A glutamate on a helix of archaeal prefoldin subunit beta, the target, formed hydrogen bonds with three residues of the starting nanobody. Around it lay glutamines, lysines and exposed aliphatic side chains. All structures and binding effects described here were predicted by computation, and none was measured.

Target: MSSNQQIPPLVQEQLAKLQQTQQNLQSILAQKQQLEFDKLETEKALEELQKANDDDMVFKHAGTILIKSNKKDLIEELDEKKELAKTKASLLTKQEERLKITLKEGETKIQEMIKNQSVAGTQQPQHDEPRK

Starting nanobody: EVQLVESGGGVVQPGGSLRLSCAASGFTGNFLLMYWYRQAAGIERELIASIGLAGTTSYVDSVKGRFTISRDNSENTMYLQMNSLRAEDTGLYYCTAFINPDAGVPGKIELYWGQGTLVTVSS

The two are predicted to dock like this:
Amino acid sequence: MSSNQQIPPLVQEQLAKLQQTQQNLQSILAQKQQLEFDKLETEKALEELQKANDDDMVFKHAGTILIKSNKKDLIEELDEKKELAKTKASLLTKQEERLKITLKEGETKIQEMIKNQSVAGTQQPQHDEPRK
Amino acid sequence: EVQLVESGGGVVQPGGSLRLSCAASGFTGNFLLMYWYRQAAGIERELIASIGLAGTTSYVDSVKGRFTISRDNSENTMYLQMNSLRAEDTGLYYCTAFINPDAGVPGKIELYWGQGTLVTVSS
Repeated sequence: MSSNQQIPPLVQEQLAKLQQTQQNLQSILAQKQQLEFDKLETEKALEELQKANDDDMVFKHAGTILIKSNKKDLIEELDEKKELAKTKASLLTKQEERLKITLKEGETKIQEMIKNQSVAGTQQPQHDEPRK
Repeated sequence: EVQLVESGGGVVQPGGSLRLSCAASGFTGNFLLMYWYRQAAGIERELIASIGLAGTTSYVDSVKGRFTISRDNSENTMYLQMNSLRAEDTGLYYCTAFINPDAGVPGKIELYWGQGTLVTVSS
């Protein structure tokens, strides 16, 4: 049988901070995943554009419609997008590293609070445990 | 309802190995900090290992080098790999965890206990 206990307000506050940090980390990881997907799309488009002839008909999407473009302009646009993605990826990785450090510090702090208080160490639901 | 279910206990000879599992279910929120406790007959429960979201681990000296705690966040499961088991490792092993049971109520975190799984090391 799984059970729960009331957590002291100071421990509860530190746990809420830990939860917020975890949510921030998950958001960063989601952004990195989307960026990686976008990078692969851009790289594939550049690969196919390099194979095309200069006077081949090419299109780019603008929201829900396609607009005619040309090979040279689209390559330049995609190259710029690629360089911005490199910068964003670096920033997201630094944010991820900082959040992981914050998580480890918060976890250590909560572990110390538990050792100094009897939150989980001496309390349990054993009302009907037999002595024999 | 939130549940922690331990498994993997059993009877093993000294020097043997066991792998305990603790599966958490019944929540939509977060599975945060987790711990293994053990209780030998006539003795108070002892915290033996802990693991956090970032993989931060802690061990009591008596199990360092022999036990390894790990977690699989995609399965909401914690493990305790116990190697080089000794007679004094005999006891009831409990998992505990801080869990947010409801994602709709951020910041509400509660402490849960499993029922325990028995480990017997006998020669």

Numbering runs sequentially along each chain, without an antibody scheme. Initially, the binder's CDR2 loop met that glutamate, target E107, while CDR1 and CDR3 covered target I7, L15, L18, I110 and I114.

## Candidate 1: position 56

T to H at position 56, in CDR2, scored level with the start, which was retained. Threonine's hydrogen bond to target E107 gave way to histidine packing against target K104. New packing may have offset lost hydrogen bonding.

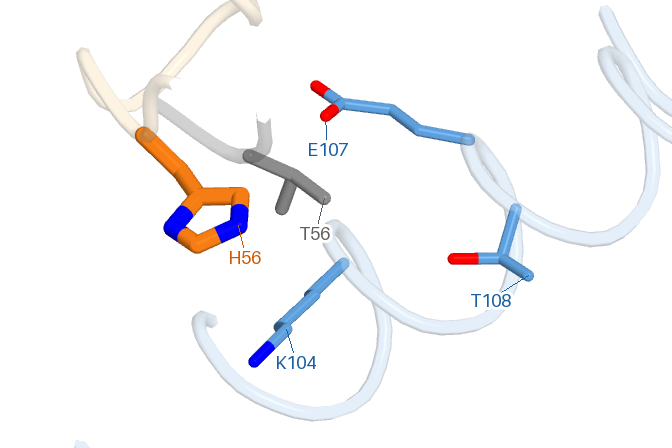
T to H at position 56 (old side chain gray, new orange), with target K104, E107 and T108 in blue. Each close-up shows one of several predicted models, with close polar atoms joined by dashes; the discussion ignores those that don't recur across predictions.

## Candidate 2: positions 100 and 111

N to V at position 100 and L to E at position 111, both in CDR3, gave a predicted gain and were kept. Valine only grazed target Q19, where asparagine had packed, while glutamate preserved leucine's contact with target I7. Binder framework residue L47 also gained target I114 and K115. Neither substitution could be credited alone.

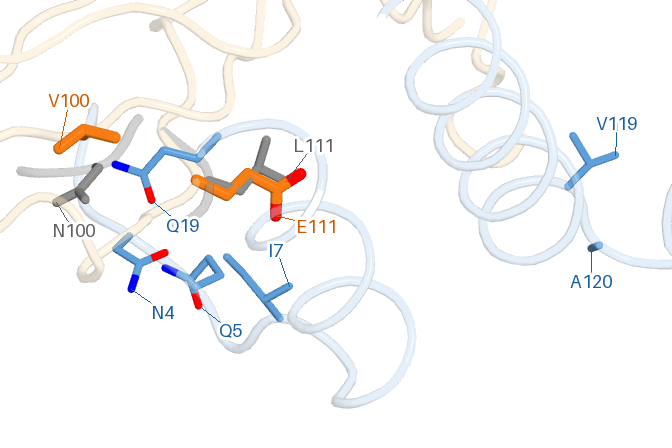
N to V at position 100 and L to E at position 111, with target I7 and Q19.

## Candidate 3: position 53

L to I at position 53, in CDR2, scored above the best design so far and was carried forward. Isoleucine retained the packing against target Q22 and the backbone hydrogen bond to target E107, and added target L103. Branching nearer the backbone probably fitted this nonpolar neighbour better.

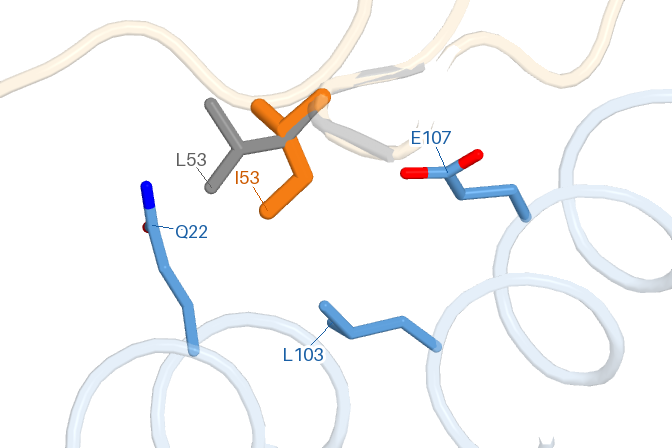
L to I at position 53, with target Q22, L103 and E107.

## Candidate 4: position 56

T to H at position 56, on this newer background, was expected to hurt and was dropped. Histidine kept the backbone bonds but exchanged threonine's side-chain contacts with target E107 for target K104 and T108. The binder shifted, suggesting that this arrangement accommodated the ring less easily than the start had.

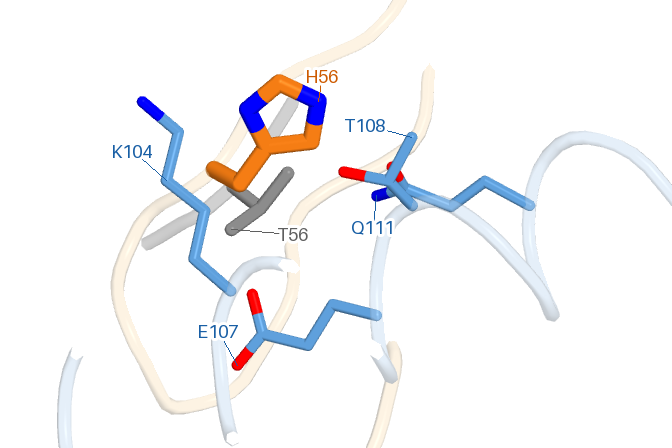
T to H at position 56, with target K104, E107, T108 and Q111.

## Candidate 5: positions 33 and 111

L to I at position 33, in CDR1, with E to I at position 111 made a poorer predicted binder. Residue 33 moved from target E107 and Q111 to target L18 and I110, while residue 111 added target Q5. More hydrophobic pairing was evidently not enough, and neither substitution stayed.

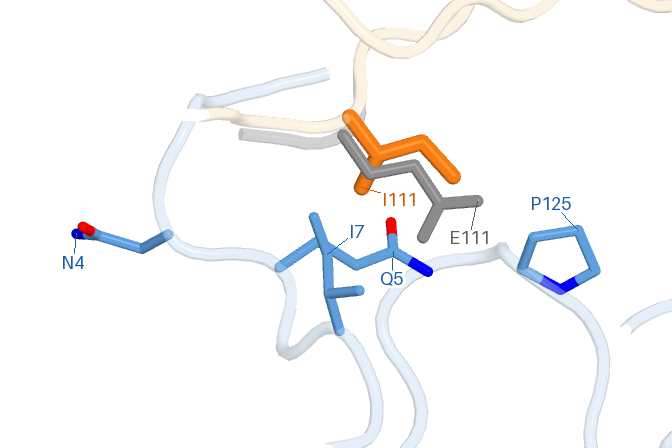
E to I at position 111, with target Q5 and I7.

## Candidate 6: positions 52 and 112

G to Y at position 52 and Y to H at position 112 brought a large predicted loss and were discarded. The CDR2 glycine had brushed target E107 and Q111, and the CDR3 tyrosine had rested on target S3. The variant could not be placed reliably, so crowding by the new ring at 52 remained only a possibility.

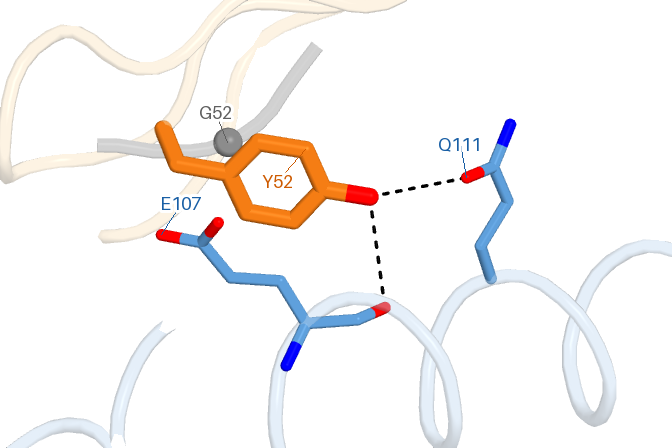
G to Y at position 52, with target E107 and Q111.

## Candidate 7: positions 35 and 98

Y to F at position 35, in CDR1, with F to I at position 98, in CDR3, was superior by the score, and both were kept. F35 still met target I114, a nonpolar partner with no use for a hydroxyl. I98 held target L15 but gave up target I7 and I114. New packing by binder L32, T56 and V100 may have compensated.

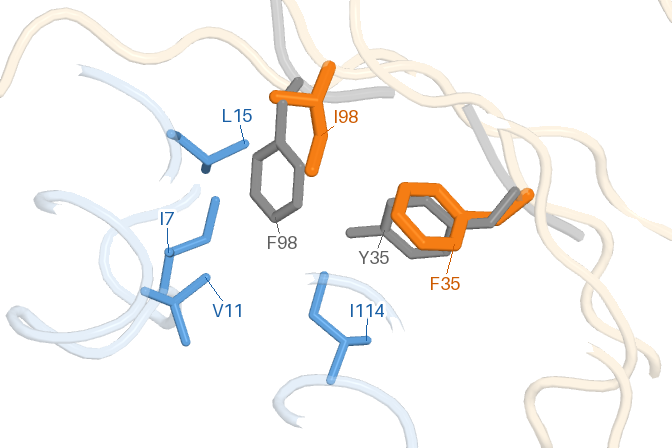
Y to F at position 35 and F to I at position 98, with target I7, L15 and I114.

## Candidate 8: position 106

P to V at position 106 made no appreciable predicted difference and was not adopted. Neither residue held a steady target contact from this part of CDR3, which probably explained the tolerance.

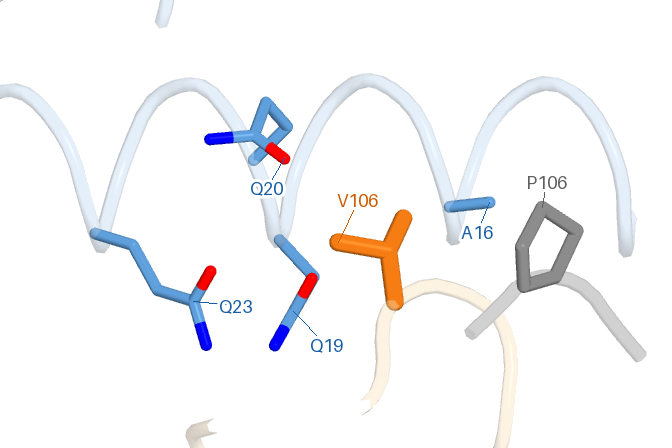
P to V at position 106, with the old binder laid onto the new pose, near target Q19 and Q23.

## Candidate 9: positions 53 and 111

I to M at position 53 with E to L at position 111 scored below the best design so far. Methionine kept isoleucine's contacts with target Q22 and E107, and leucine reached target I7. However, the binder moved, and its CDR3 lost some packing against target Q12 and L15, perhaps the greater cost.

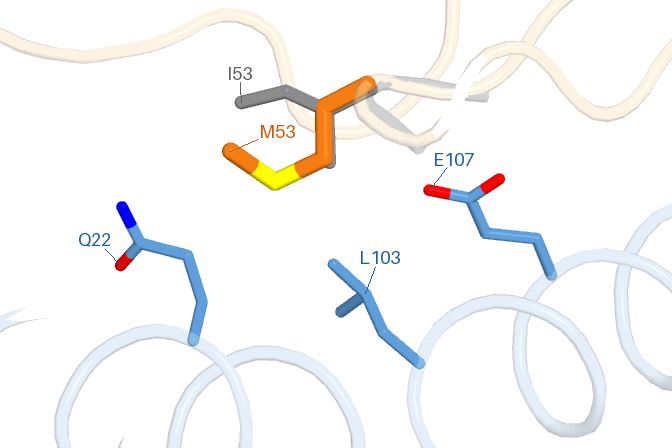
I to M at position 53, with target Q22, L103 and E107.

## Candidate 10: position 111

E to H at position 111 scored about the same, so glutamate stayed. It had only skimmed target S2, and histidine merely skimmed target S2, S3 and I7. Charge seemed to matter little beside this terminal loop.

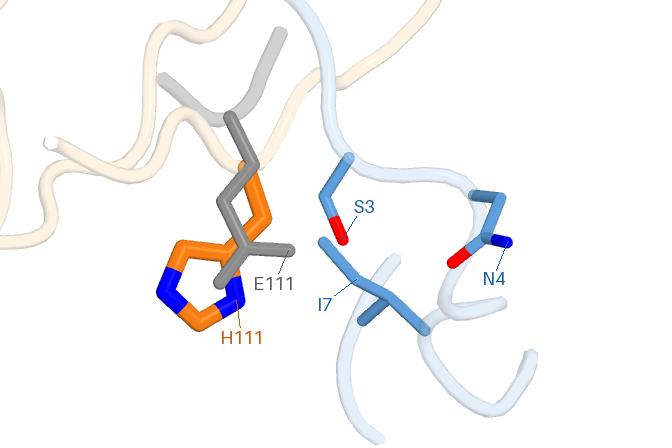
E to H at position 111, with target S3, N4 and I7.

## Candidate 11: positions 51 and 101

I to S at position 51, in CDR2, with P to L at position 101, in CDR3, was inferior by the score. Residue 51 remained marginal to target Q111, and residue 101 lost its faint contact with target Q19. The effect may have come through loop shape, since binder T56 lost its backbone bond to target E107.

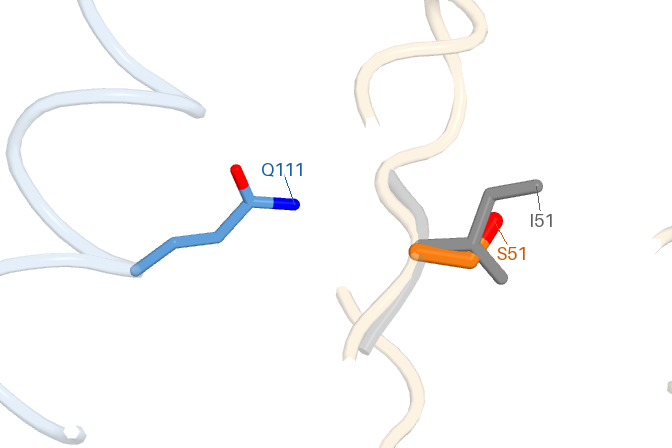
I to S at position 51, with target Q111.

## Candidate 12: positions 55 and 59

G to H at position 55 and Y to Q at position 59, both in CDR2, left predicted binding essentially unchanged and were not kept. Residue 55 still just grazed target E107. Residue 59 still bonded to target K115 through its backbone, which any side chain could in principle allow.

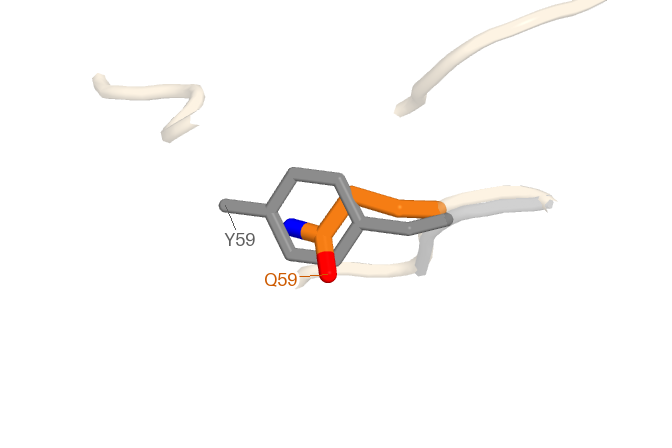
Y to Q at position 59, with no target residue near enough to draw.

## Candidate 13: positions 35 and 56

F to L at position 35 with T to V at position 56 roughly tied with the best design so far, which stood. Leucine still covered target I114. Valine, lacking a hydroxyl, packed against target E107 without hydrogen bonding to it. In the shifted pose, binder G52 gained a backbone bond to that glutamate, possibly compensating.

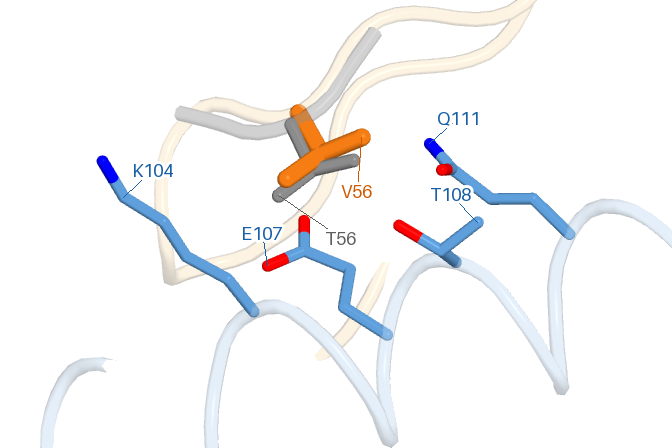
T to V at position 56, with target K104, E107 and Q111.

## Candidate 14: positions 50, 98 and 101

S to L at position 50, I to W at position 98 and P to Q at position 101 made a far poorer predicted binder. In CDR2, leucine replaced serine's hydrogen bond to target Q111 with packing. Tryptophan spread from target L15 onto target I7, V11 and I114, while binder Q101 had no lasting contact. The pose moved, suggesting that added bulk or the lost bond outweighed the broader coverage.

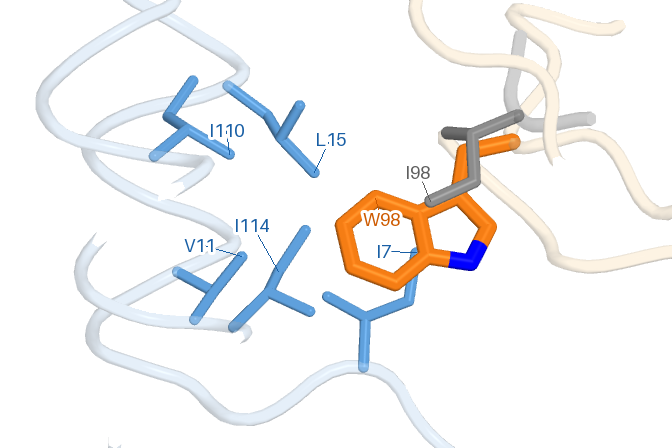
I to W at position 98, with target I7, V11, L15 and I114.

## Candidate 15: positions 33 and 51

L to W at position 33 with I to W at position 51 was expected to hurt greatly. W33 added target L18 and E107 to leucine's partners, whereas W51 found no steady partner. The binder shifted, and its T56 lost a backbone bond to target Q111. Two large rings probably disturbed the fit against the helix.

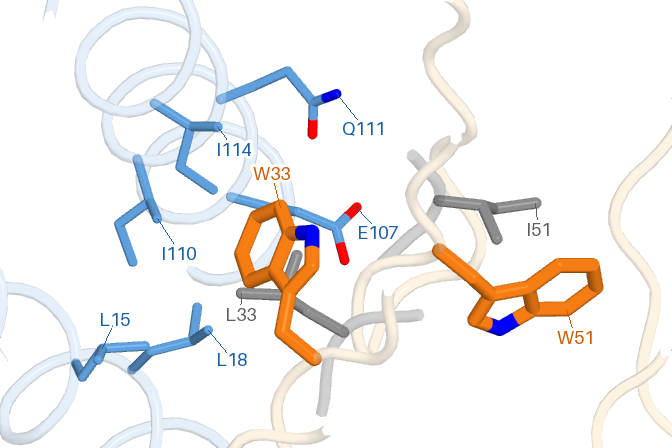
L to W at position 33 and I to W at position 51, with target L18, E107, I110 and Q111.

## Candidate 16: positions 31, 54 and 98

F to I at position 31, A to G at position 54 and I to F at position 98 made a better predicted binder, and all were kept. The restored F98 spanned target I7, L15 and I114 in an adjusted pose. G54 lost target L103 but kept its backbone bond to target E107, and CDR1 residue 31 still had no stable contact. The ring's reach plausibly helped, although its effect was not isolated.

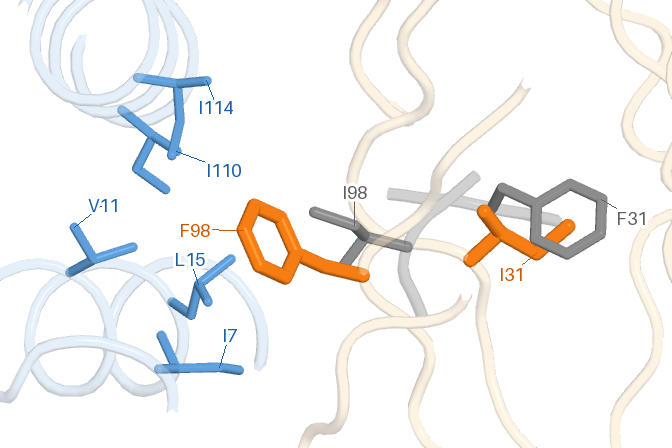
I to F at position 98 and F to I at position 31, with target I7, L15 and I114.

## Candidate 17: positions 53 and 112

I to M at position 53 with Y to S at position 112 gave a predicted loss. Methionine lacked isoleucine's contact with target L103, while residue 112 held no steady contact either way. Both candidates carrying M53 scored lower, hinting that a flexible chain suited this spot less well, though neither tested it alone.

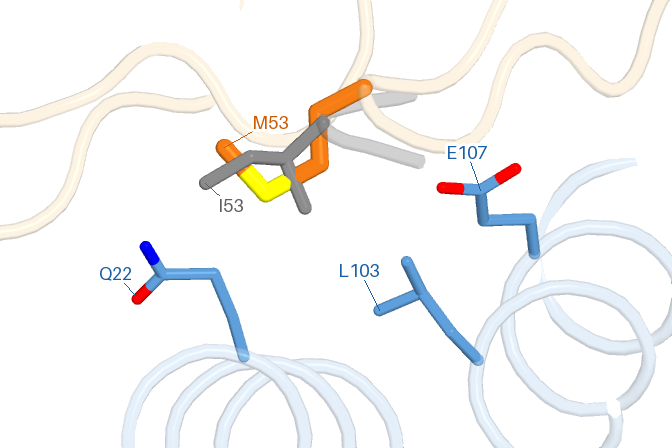
I to M at position 53, with target Q22, L103 and E107.

## Candidate 18: positions 32 and 56

L to V at position 32, in CDR1, with T to I at position 56 scored far below the best design so far. The shorter valine left target L15 and Q19 for target L18. Isoleucine met target K104 but lost every contact with target E107. Disturbing both target helices at once may have explained the size of the loss.

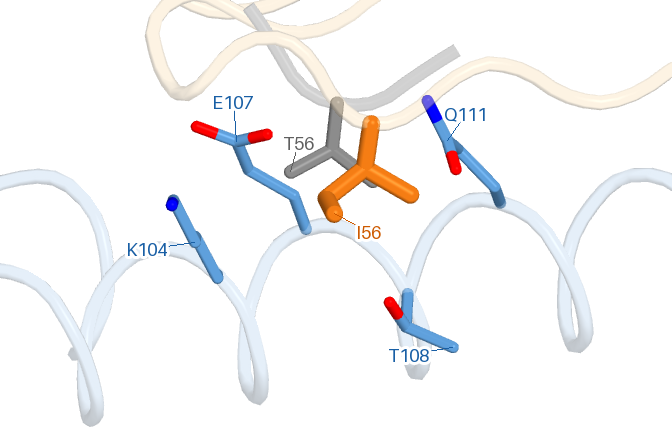
T to I at position 56, with target K104, E107 and Q111.

## The final design

Candidate 16 was the best overall and scored far above the start, with a moderately confident predicted interface. It differed from the start by I31, F35, I53, G54, V100 and E111.

Final sequence: EVQLVESGGGVVQPGGSLRLSCAASGFTGNILLMFWYRQAAGIERELIASIGIGGTTSYVDSVKGRFTISRDNSENTMYLQMNSLRAEDTGLYYCTAFIVPDAGVPGKIEEYWGQGTLVTVSS

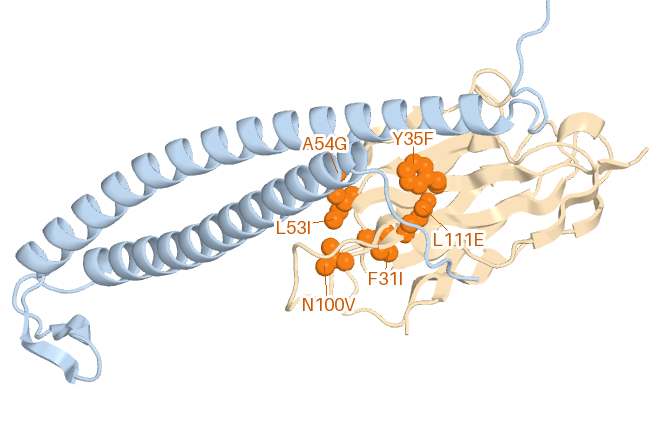
The final complex, with the target pale blue, the binder pale orange and side chains that differ from the start as orange spheres.

The predictions favored moderately sized hydrophobic side chains over the target's aliphatic patch: binder F98 across target I7, L15 and I114, supported by binder L32, L33, F35, L47 and I109. In CDR2 they favored isoleucine at 53 against target Q22 and L103, the only gain traced to a single substitution. They also favored small hydroxyl residues, S50 and T56, which joined the loop's backbone in hydrogen bonding to target Q111 and E107.

Binder positions 55, 59, 106 and 111 tolerated some change. The predictions disfavored combinations that put large rings at 33, 51 or 52, tryptophan at 98 or methionine at 53, or that gave up CDR2's hydrogen bonds without compensation.